# Substitutions in a minibinder against a bacterial pleckstrin homology domain

The target was a bacterial pleckstrin homology domain-containing protein from Microbacteriaceae.

Target sequence: MAQITRDGSDAVVTLSVFEKVEGLLASTRFSLSNVTSVEVLDDAHEQIKGWGRDFKLAGRYVPDTTAVGTFRNGEERGITLALVHSDTPRGLRIELSGEPYSRVVIGLADPETTKAEVFDD

Starting minibinder: DRVEAALARLRRRADRRSSPEDREVARKLVEQLRRLHRGGESERALLVIAHRLKAVFGGEEAAELFRDFRRLVREEARQ

A model of the two together, with the target as the first chain:
């Protein structure tokens, strides 16, 4: 399961082998100064609800259940890094400016702790 | 077609990855870039996927190669 940790002024997203292979991904790093908001999600599956095959740019999508990879933001102009698994519905939605991805949606077992440790000063 | 030629070069580099896992991921990303390019996808979408491929290659040579690829994509988008 993916994790986010802080490394100085950056957040680092570390992936499982499954996520790398199925999502066509590598570990991703973004500047904390480029984060515009971080929201705890009680149900990250709501974020991928209604995504069809046309939203997927690369990776794996199972309707309303699983999104691992690179996706369009529907009516928005951004590109989302999604790391959402069926068995981990809670997570974070991270909005970015000035990065390749405009949003990260990541399933986490303890999103409040992750938010505090990585994003809250 | 300069972007297609660049994709062919990227495919050959993907084939030379020593890790079977990295090789397969890189090959799939190059094929996805080709599909997106032929399908008329936006510059942003292409560059995000290229950013993923760059991360799989790693190293200084990858950085230079992807700066060149990014330039070609942006030049084509302006025409």
């Amino acid at each position: 399961m993916a994790q986010i940790t802080r490394d100085g002024s950056d957040a680092v997203v570390t992936l499982s082998v499954f996520e790398k292979v199925e999502g066509l991904l590598a570990s991703t790093r973004f500047s904390l100064s480029n984060v515009t908001s971080v929201e705890v999600l009680d149900d990250a599956h709501e974020q991928i609800k209604g995504w069809g095959r046309d939203f997927k740019l690369a990776g794996r999508y199972v309707p309303d259940t699983t999104a691992v990879g690179t996706f369009r933001n529907g009516e928005e102009r951004g590109i989302t890094l999604a790391l959402v698994h069926s068995d981990t519905p809670r997570g974070l939605r991270i909005e970015l400016s000035g990065e390749p991805y405009s949003r990260v949606v990541i399933g986490l077992a303890d999103p409040e702790t992750t938010k505090a440790e990585v994003f809250d000063d | 077609d300069r972007v297609e030629a660049a994709l062919a070069r990227l495919r050959r580099r993907a084939d030379r990855r020593s890790s079977p896992e990295d090789r397969e991921v890189a090959r799939k990303l190059v094929e996805q870039l080709r599909r997106l390019h032929r399908g008329g996808e936006s510059e942003r979408a292409l560059l995000v996927i290229a950013h993923r491929l760059k991360a799989v290659f790693g190293g200084e040579e990858a950085a230079e190669l992807f700066r060149d690829f990014r330039r070609l994509v942006r030049e084509e988008a302006r025409q």

All structures and changes in binding described here were computed, not measured.

## 1. V25W

Val25, on the binder's second helix, lay against the target's Val21 and Leu24. Replacing it with tryptophan was predicted to impair binding severely compared with the baseline, the best design so far, which at this point was the starting sequence. The mutant could not be placed reliably on the target. An indole ring was probably too bulky for the space valine filled.

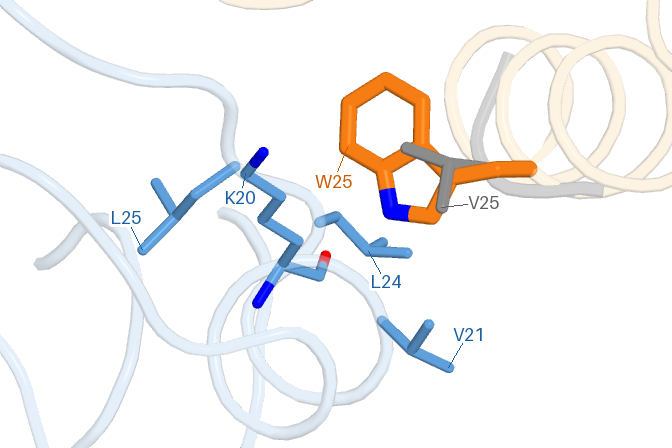
V25W overlaid on the baseline pose near target Lys20, Val21, Leu24 and Leu25, with the old side chain gray, the new one orange and target residues blue. Dashes in these pictures mark polar contacts in a single prediction; the discussion ignores those that don't recur across predictions.

## 2. L29F

One turn along the same helix, binder Leu29 also rested on target Leu24. The phenylalanine mutant ranked far lower, and its binding mode was uncertain. Both side chains are hydrophobic, so the likely problem was fitting a larger, rigid ring into leucine's place.

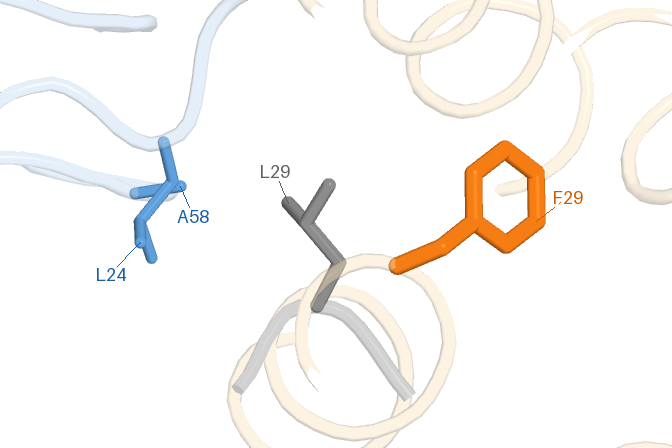
L29F overlaid on the baseline pose, with target Leu24 and Ala58.

## 3. R11E+L33M

Neither Arg11 in the binder's first helix nor Leu33 in its second made lasting contact with the target. The pair of substitutions was predicted to be harmful, and no dependable complex emerged. The contacts did not explain this. An effect on the binder's own fold was possible, but neither change was tested alone.

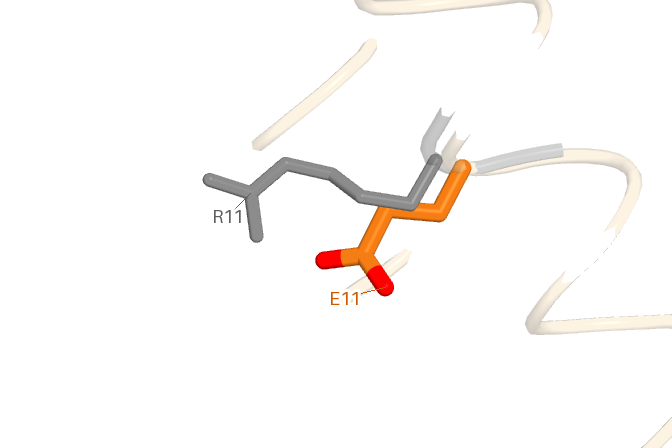
R11E, with no target residue close enough to be drawn.

## 4. K28R

Lys28, on the binder's second helix, leaned against target Leu24. Arginine here was predicted to be neutral, and the baseline stayed as it was. The new side chain kept the contact, presumably because both residues offer a leucine the same kind of aliphatic stalk.

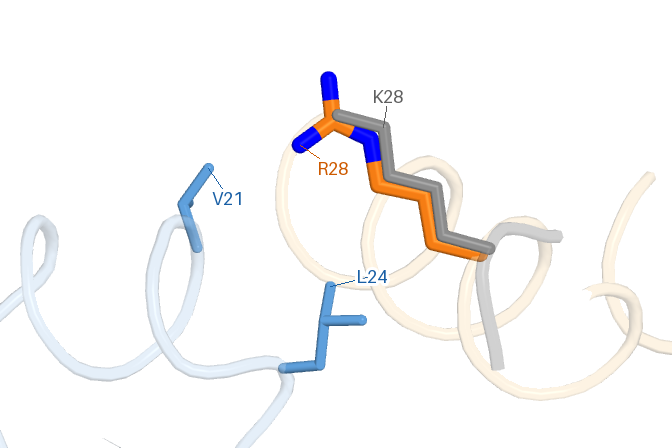
K28R beside target Val21 and Leu24.

## 5. L29E+V48S

Binder Leu29 touched target Leu24, while Val48, on the binder's third helix, sat among target Ile79, Pro100 and Tyr101. This mutant underperformed badly in silico, with no trustworthy docked structure. Both substitutions put polar groups into hydrophobic contacts, which probably made burial costly, though their shares of the damage could not be separated.

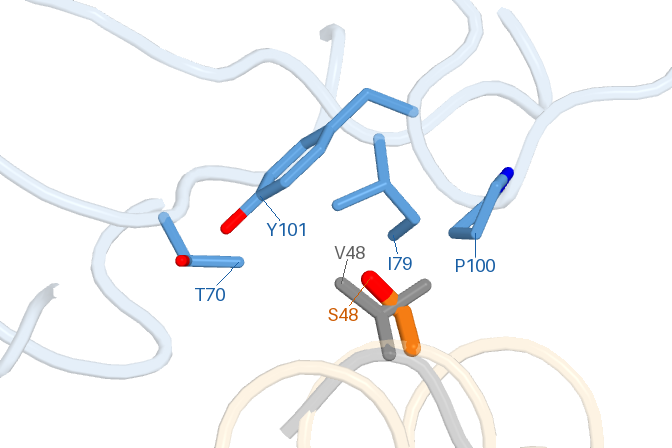
V48S overlaid on the baseline pose, with target Thr70, Ile79, Pro100 and Tyr101.

## 6. L29I

The binder's Leu29, in contact with target Leu24, was next exchanged for its isomer. The mutant ranked lower. Ile29 still reached target Leu24, but binder Val25 lost its hold on that residue. Binder Arg52 also gave up hydrogen bonds to target Thr28 and the Ala26 backbone, bonding to the Leu24 backbone instead. Branching closer to the main chain seemed to shift the fit, suggesting that shape mattered here as well as hydrophobicity.

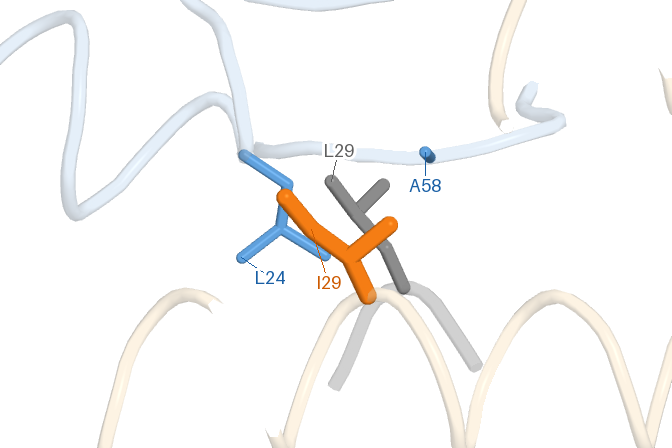
L29I with target Leu24 and Ala58.

## 7. A45R

Ala45, on the binder's third helix, only grazed target Leu57 and Ile79. Arginine was predicted to be strongly deleterious and left the complex poorly defined. A long, charged side chain probably had no room between those hydrophobic residues, and it may also have been repelled by the nearby target Arg72.

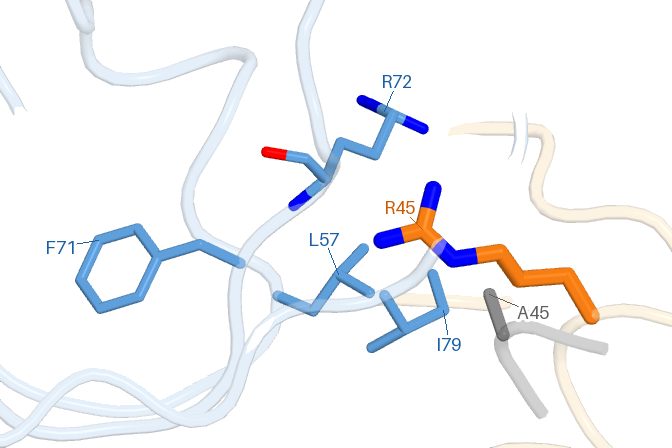
A45R overlaid on the baseline pose, with target Leu57, Phe71, Arg72 and Ile79.

## 8. V48L

This time binder Val48, nestled against target Ile79, Pro100 and Tyr101, was changed on its own. Leucine was predicted to impair binding. With no reliable placement, its contacts were unknown, but the site may have been too shallow for a longer side chain.

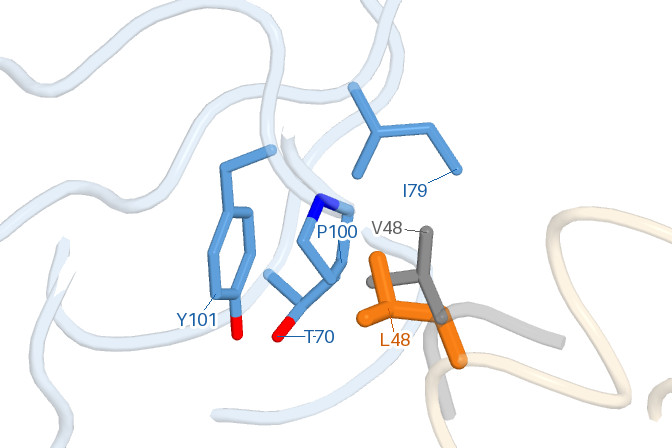
V48L among target Thr70, Ile79, Pro100 and Tyr101.

## 9. E41M

Glu41, in the loop between the binder's second and third helices, formed a salt bridge with target Arg72. Methionine sent the design far down the ranking, and the modelled arrangement became unreliable. An uncharged side chain cannot make that bridge, so the charge pair was probably an important anchor.

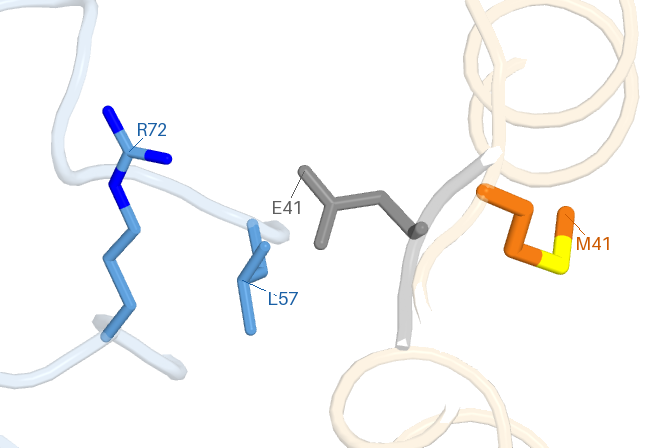
E41M near target Leu57 and Arg72.

## 10. K28E

Binder Lys28, which lay along target Leu24, had its charge reversed. The mutant underperformed in silico and did not settle into a convincing pose. The old contact was nonpolar, so it offered no clear explanation.

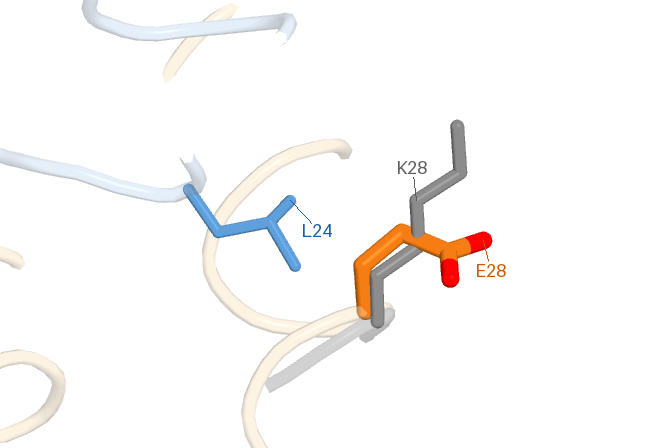
K28E beside target Leu24.

## 11. L36R

Leu36, late in the binder's second helix, brushed target Leu57. Arginine was predicted to be harmful, and the mutant's position on the target was doubtful. The substitution may have disturbed local packing while bringing positive charge close to target Lys56 and Arg72.

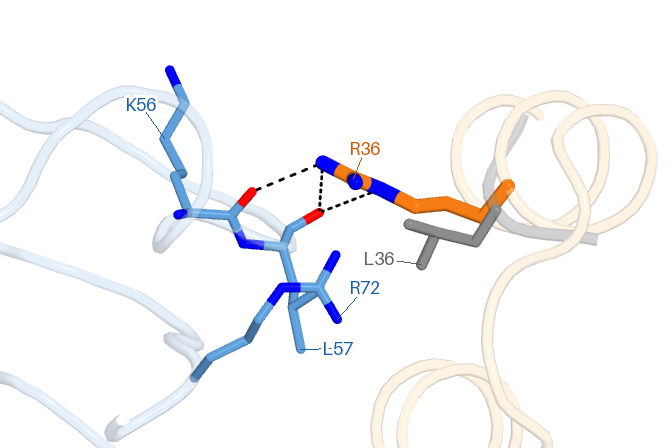
L36R with target Lys56, Leu57 and Arg72.

## 12. R44E

Arg44, early in the binder's third helix, lay on target Ile79 and hydrogen-bonded to the backbone of target Pro100. Glutamate was predicted to improve binding, and this mutant became the baseline.

Glu44 kept the Ile79 contact, settled against target Gly78 and hydrogen-bonded to its backbone, while binder Val48 lost contact with target Pro100. The carboxylate probably suited an exposed backbone amide. Nearby target Arg77 may also have favored a negative charge, although no salt bridge appeared.

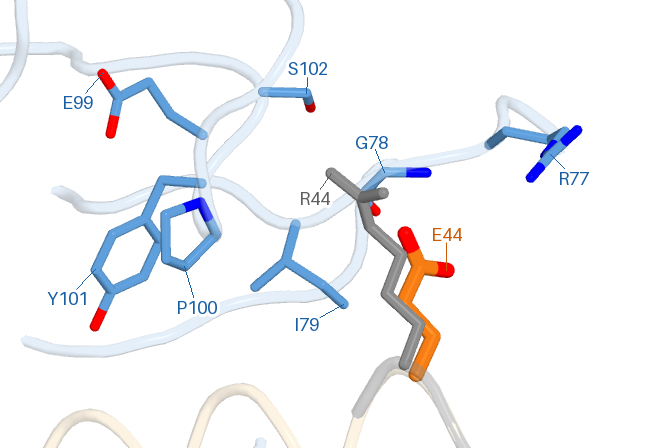
R44E with target Arg77, Gly78, Ile79, Glu99, Pro100, Tyr101 and Ser102.

## 13. E24L+F57M

Binder Glu24, in the second helix, and Phe57, in the third, had no persistent target contacts. The double mutant outperformed the baseline in silico, so both substitutions were carried forward with R44E.

The binder's new Leu24 lightly touched target Val21, while its Met57 remained out of contact. A slightly wider hydrophobic patch or better packing within the binder could have helped, but the contacts explained little and neither substitution could be credited alone.

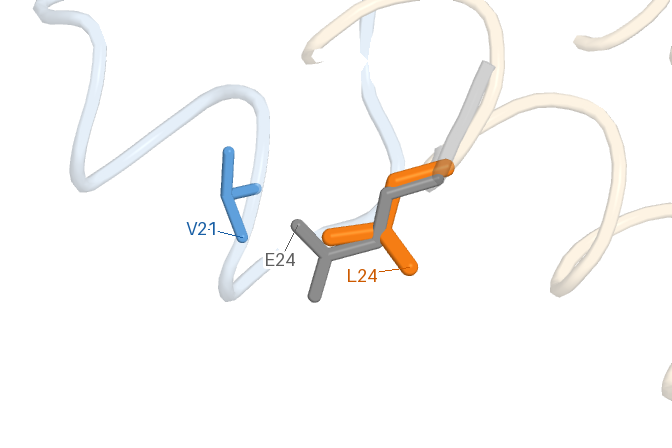
E24L next to target Val21.

## 14. L36I

Binder Leu36, with its glancing contact to target Leu57, was changed to isoleucine. Despite the conservative chemistry, the mutant ranked far lower. Ile36 still skimmed target Leu57, but binder Glu41 lost a contact it had been making with that residue. Leucine's shape may have helped position the binder loop carrying Glu41, which would also fit the earlier result with arginine.

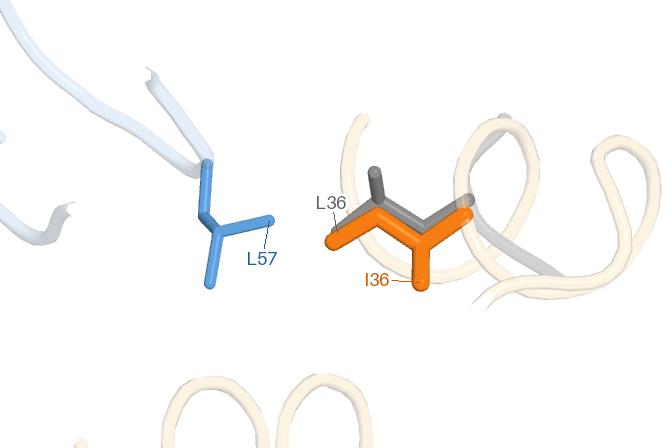
L36I beside target Leu57.

## 15. V25I+L36I

Binder Val25 sat against target Val21 and Leu24, and binder Leu36 was just within reach of target Leu57. Changing both to isoleucine was predicted to be highly deleterious.

Ile25 kept valine's contacts and extended to target Lys20. Ile36 stayed marginally in touch with target Leu57, and binder Glu41 again came away from it. Since L36I had fared very poorly alone, it could account for the result. V25I did not rescue it, and its own effect remained unknown.

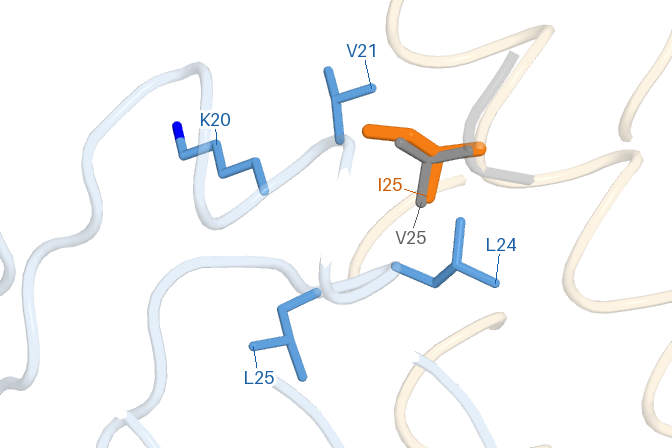
V25I with target Lys20, Val21, Leu24 and Leu25.

## 16. Q32T+E44Q

Gln32, on the binder's second helix, hydrogen-bonded to the backbone of target Leu57. Binder Glu44 bonded to the target's Gly78 backbone and lay against Gly78 and Ile79. Together, the substitutions were predicted to impair binding greatly.

Both hydrogen bonds disappeared. Thr32 only skirted target Leu24, Leu57 and Ala58, while Gln44 retained the packing alone. Binder Glu41 also lost its Leu57 contact. Threonine was probably too short and glutamine a weaker acceptor than glutamate, but neither effect was isolated.

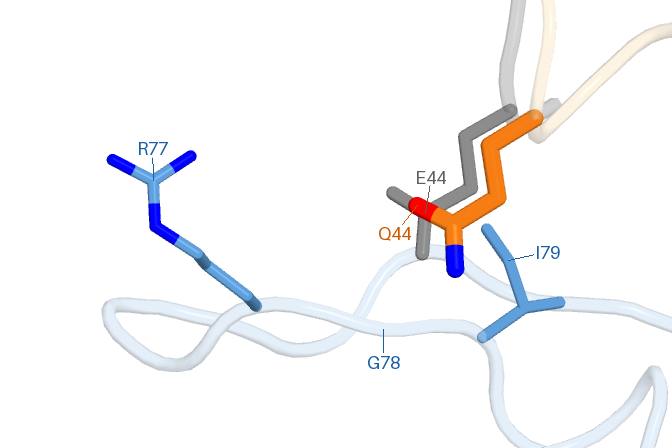
E44Q with target Arg77, Gly78 and Ile79.

## 17. R52Q

In the baseline, Arg52 on the binder's third helix rested against target Leu25 and Tyr101 and hydrogen-bonded to target Thr28 and Tyr101. Glutamine was predicted to be beneficial and joined the retained substitutions.

Gln52 preserved the packing and the Tyr101 bond. It gave up Thr28 but bonded to the target's Ala26 backbone, as arginine had in the starting design. A shorter, neutral amide probably satisfied these polar groups without the cost of partly burying a charge.

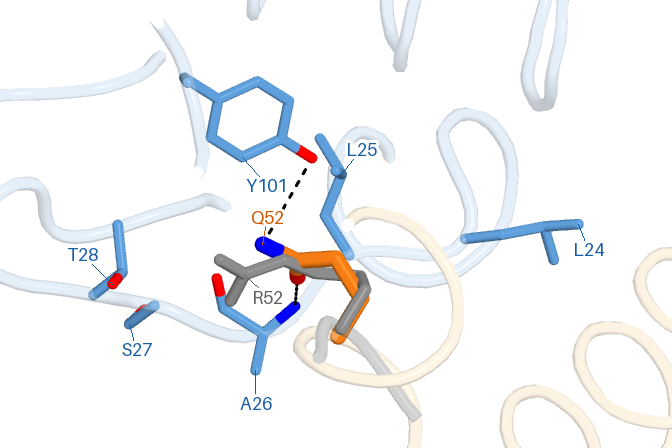
R52Q with target Leu24, Leu25, Ala26, Ser27, Thr28 and Tyr101.

## 18. K28E

Binder Lys28, still against target Leu24, was again replaced with glutamate, now alongside R44E+E24L+F57M+R52Q. The change was predicted to be harmless but brought no gain, so lysine stayed. Glu28 maintained the Leu24 contact. The contrast with mutant 10 suggested that the effect depended on the rest of the binder, perhaps because the revised interface tolerated more.

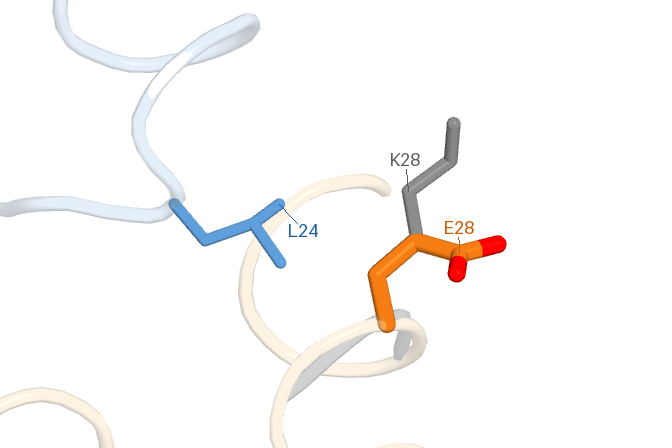
K28E with target Leu24.

## The final design and what the target wants

The best design was mutant 17, carrying E24L+R44E+R52Q+F57M, and it ranked far higher than the start, with a confidently predicted interface.

Final sequence: DRVEAALARLRRRADRRSSPEDRLVARKLVEQLRRLHRGGESEEALLVIAHQLKAVMGGEEAAELFRDFRRLVREEARQ

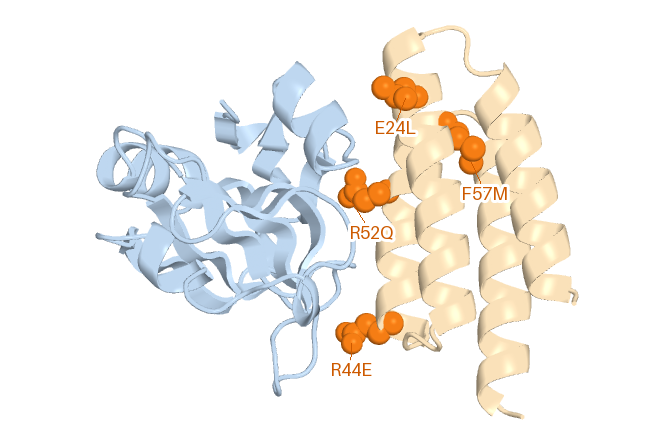
The final complex, with the target pale blue, the binder pale orange and side chains that differ from the start as orange spheres.

The predictions favored closely fitted aliphatic side chains on the binder's second and third helices. Val25 and Leu29 covered the target's Val21 and Leu24 patch, with position 28 a more tolerant neighbor. Ala45 and Ile49 met target Leu57, Ile49 also reached target Thr70, and Val48 fitted against target Ile79, Pro100 and Tyr101. Binder His51 and Val56, never varied, touched target Pro100 and Ala26, respectively.

Around this core, the predictions favored well-placed polar groups on the binder: an acid at 41 for target Arg72, an acid at 44 for the target's Gly78 backbone, and glutamine at 52 for target Tyr101 and the Ala26 backbone. Gln32 supplied a bond to the target's Leu57 backbone, though its importance was never tested alone.

The predictions argued against aromatic bulk at binder positions 25 and 29, a longer side chain at 48, arginine at 36 or 45, and loss of the charge at 41. Even exchanging leucine for isoleucine at 29 or 36 was predicted to be harmful, so matching hydrophobicity was not enough unless the shape matched too.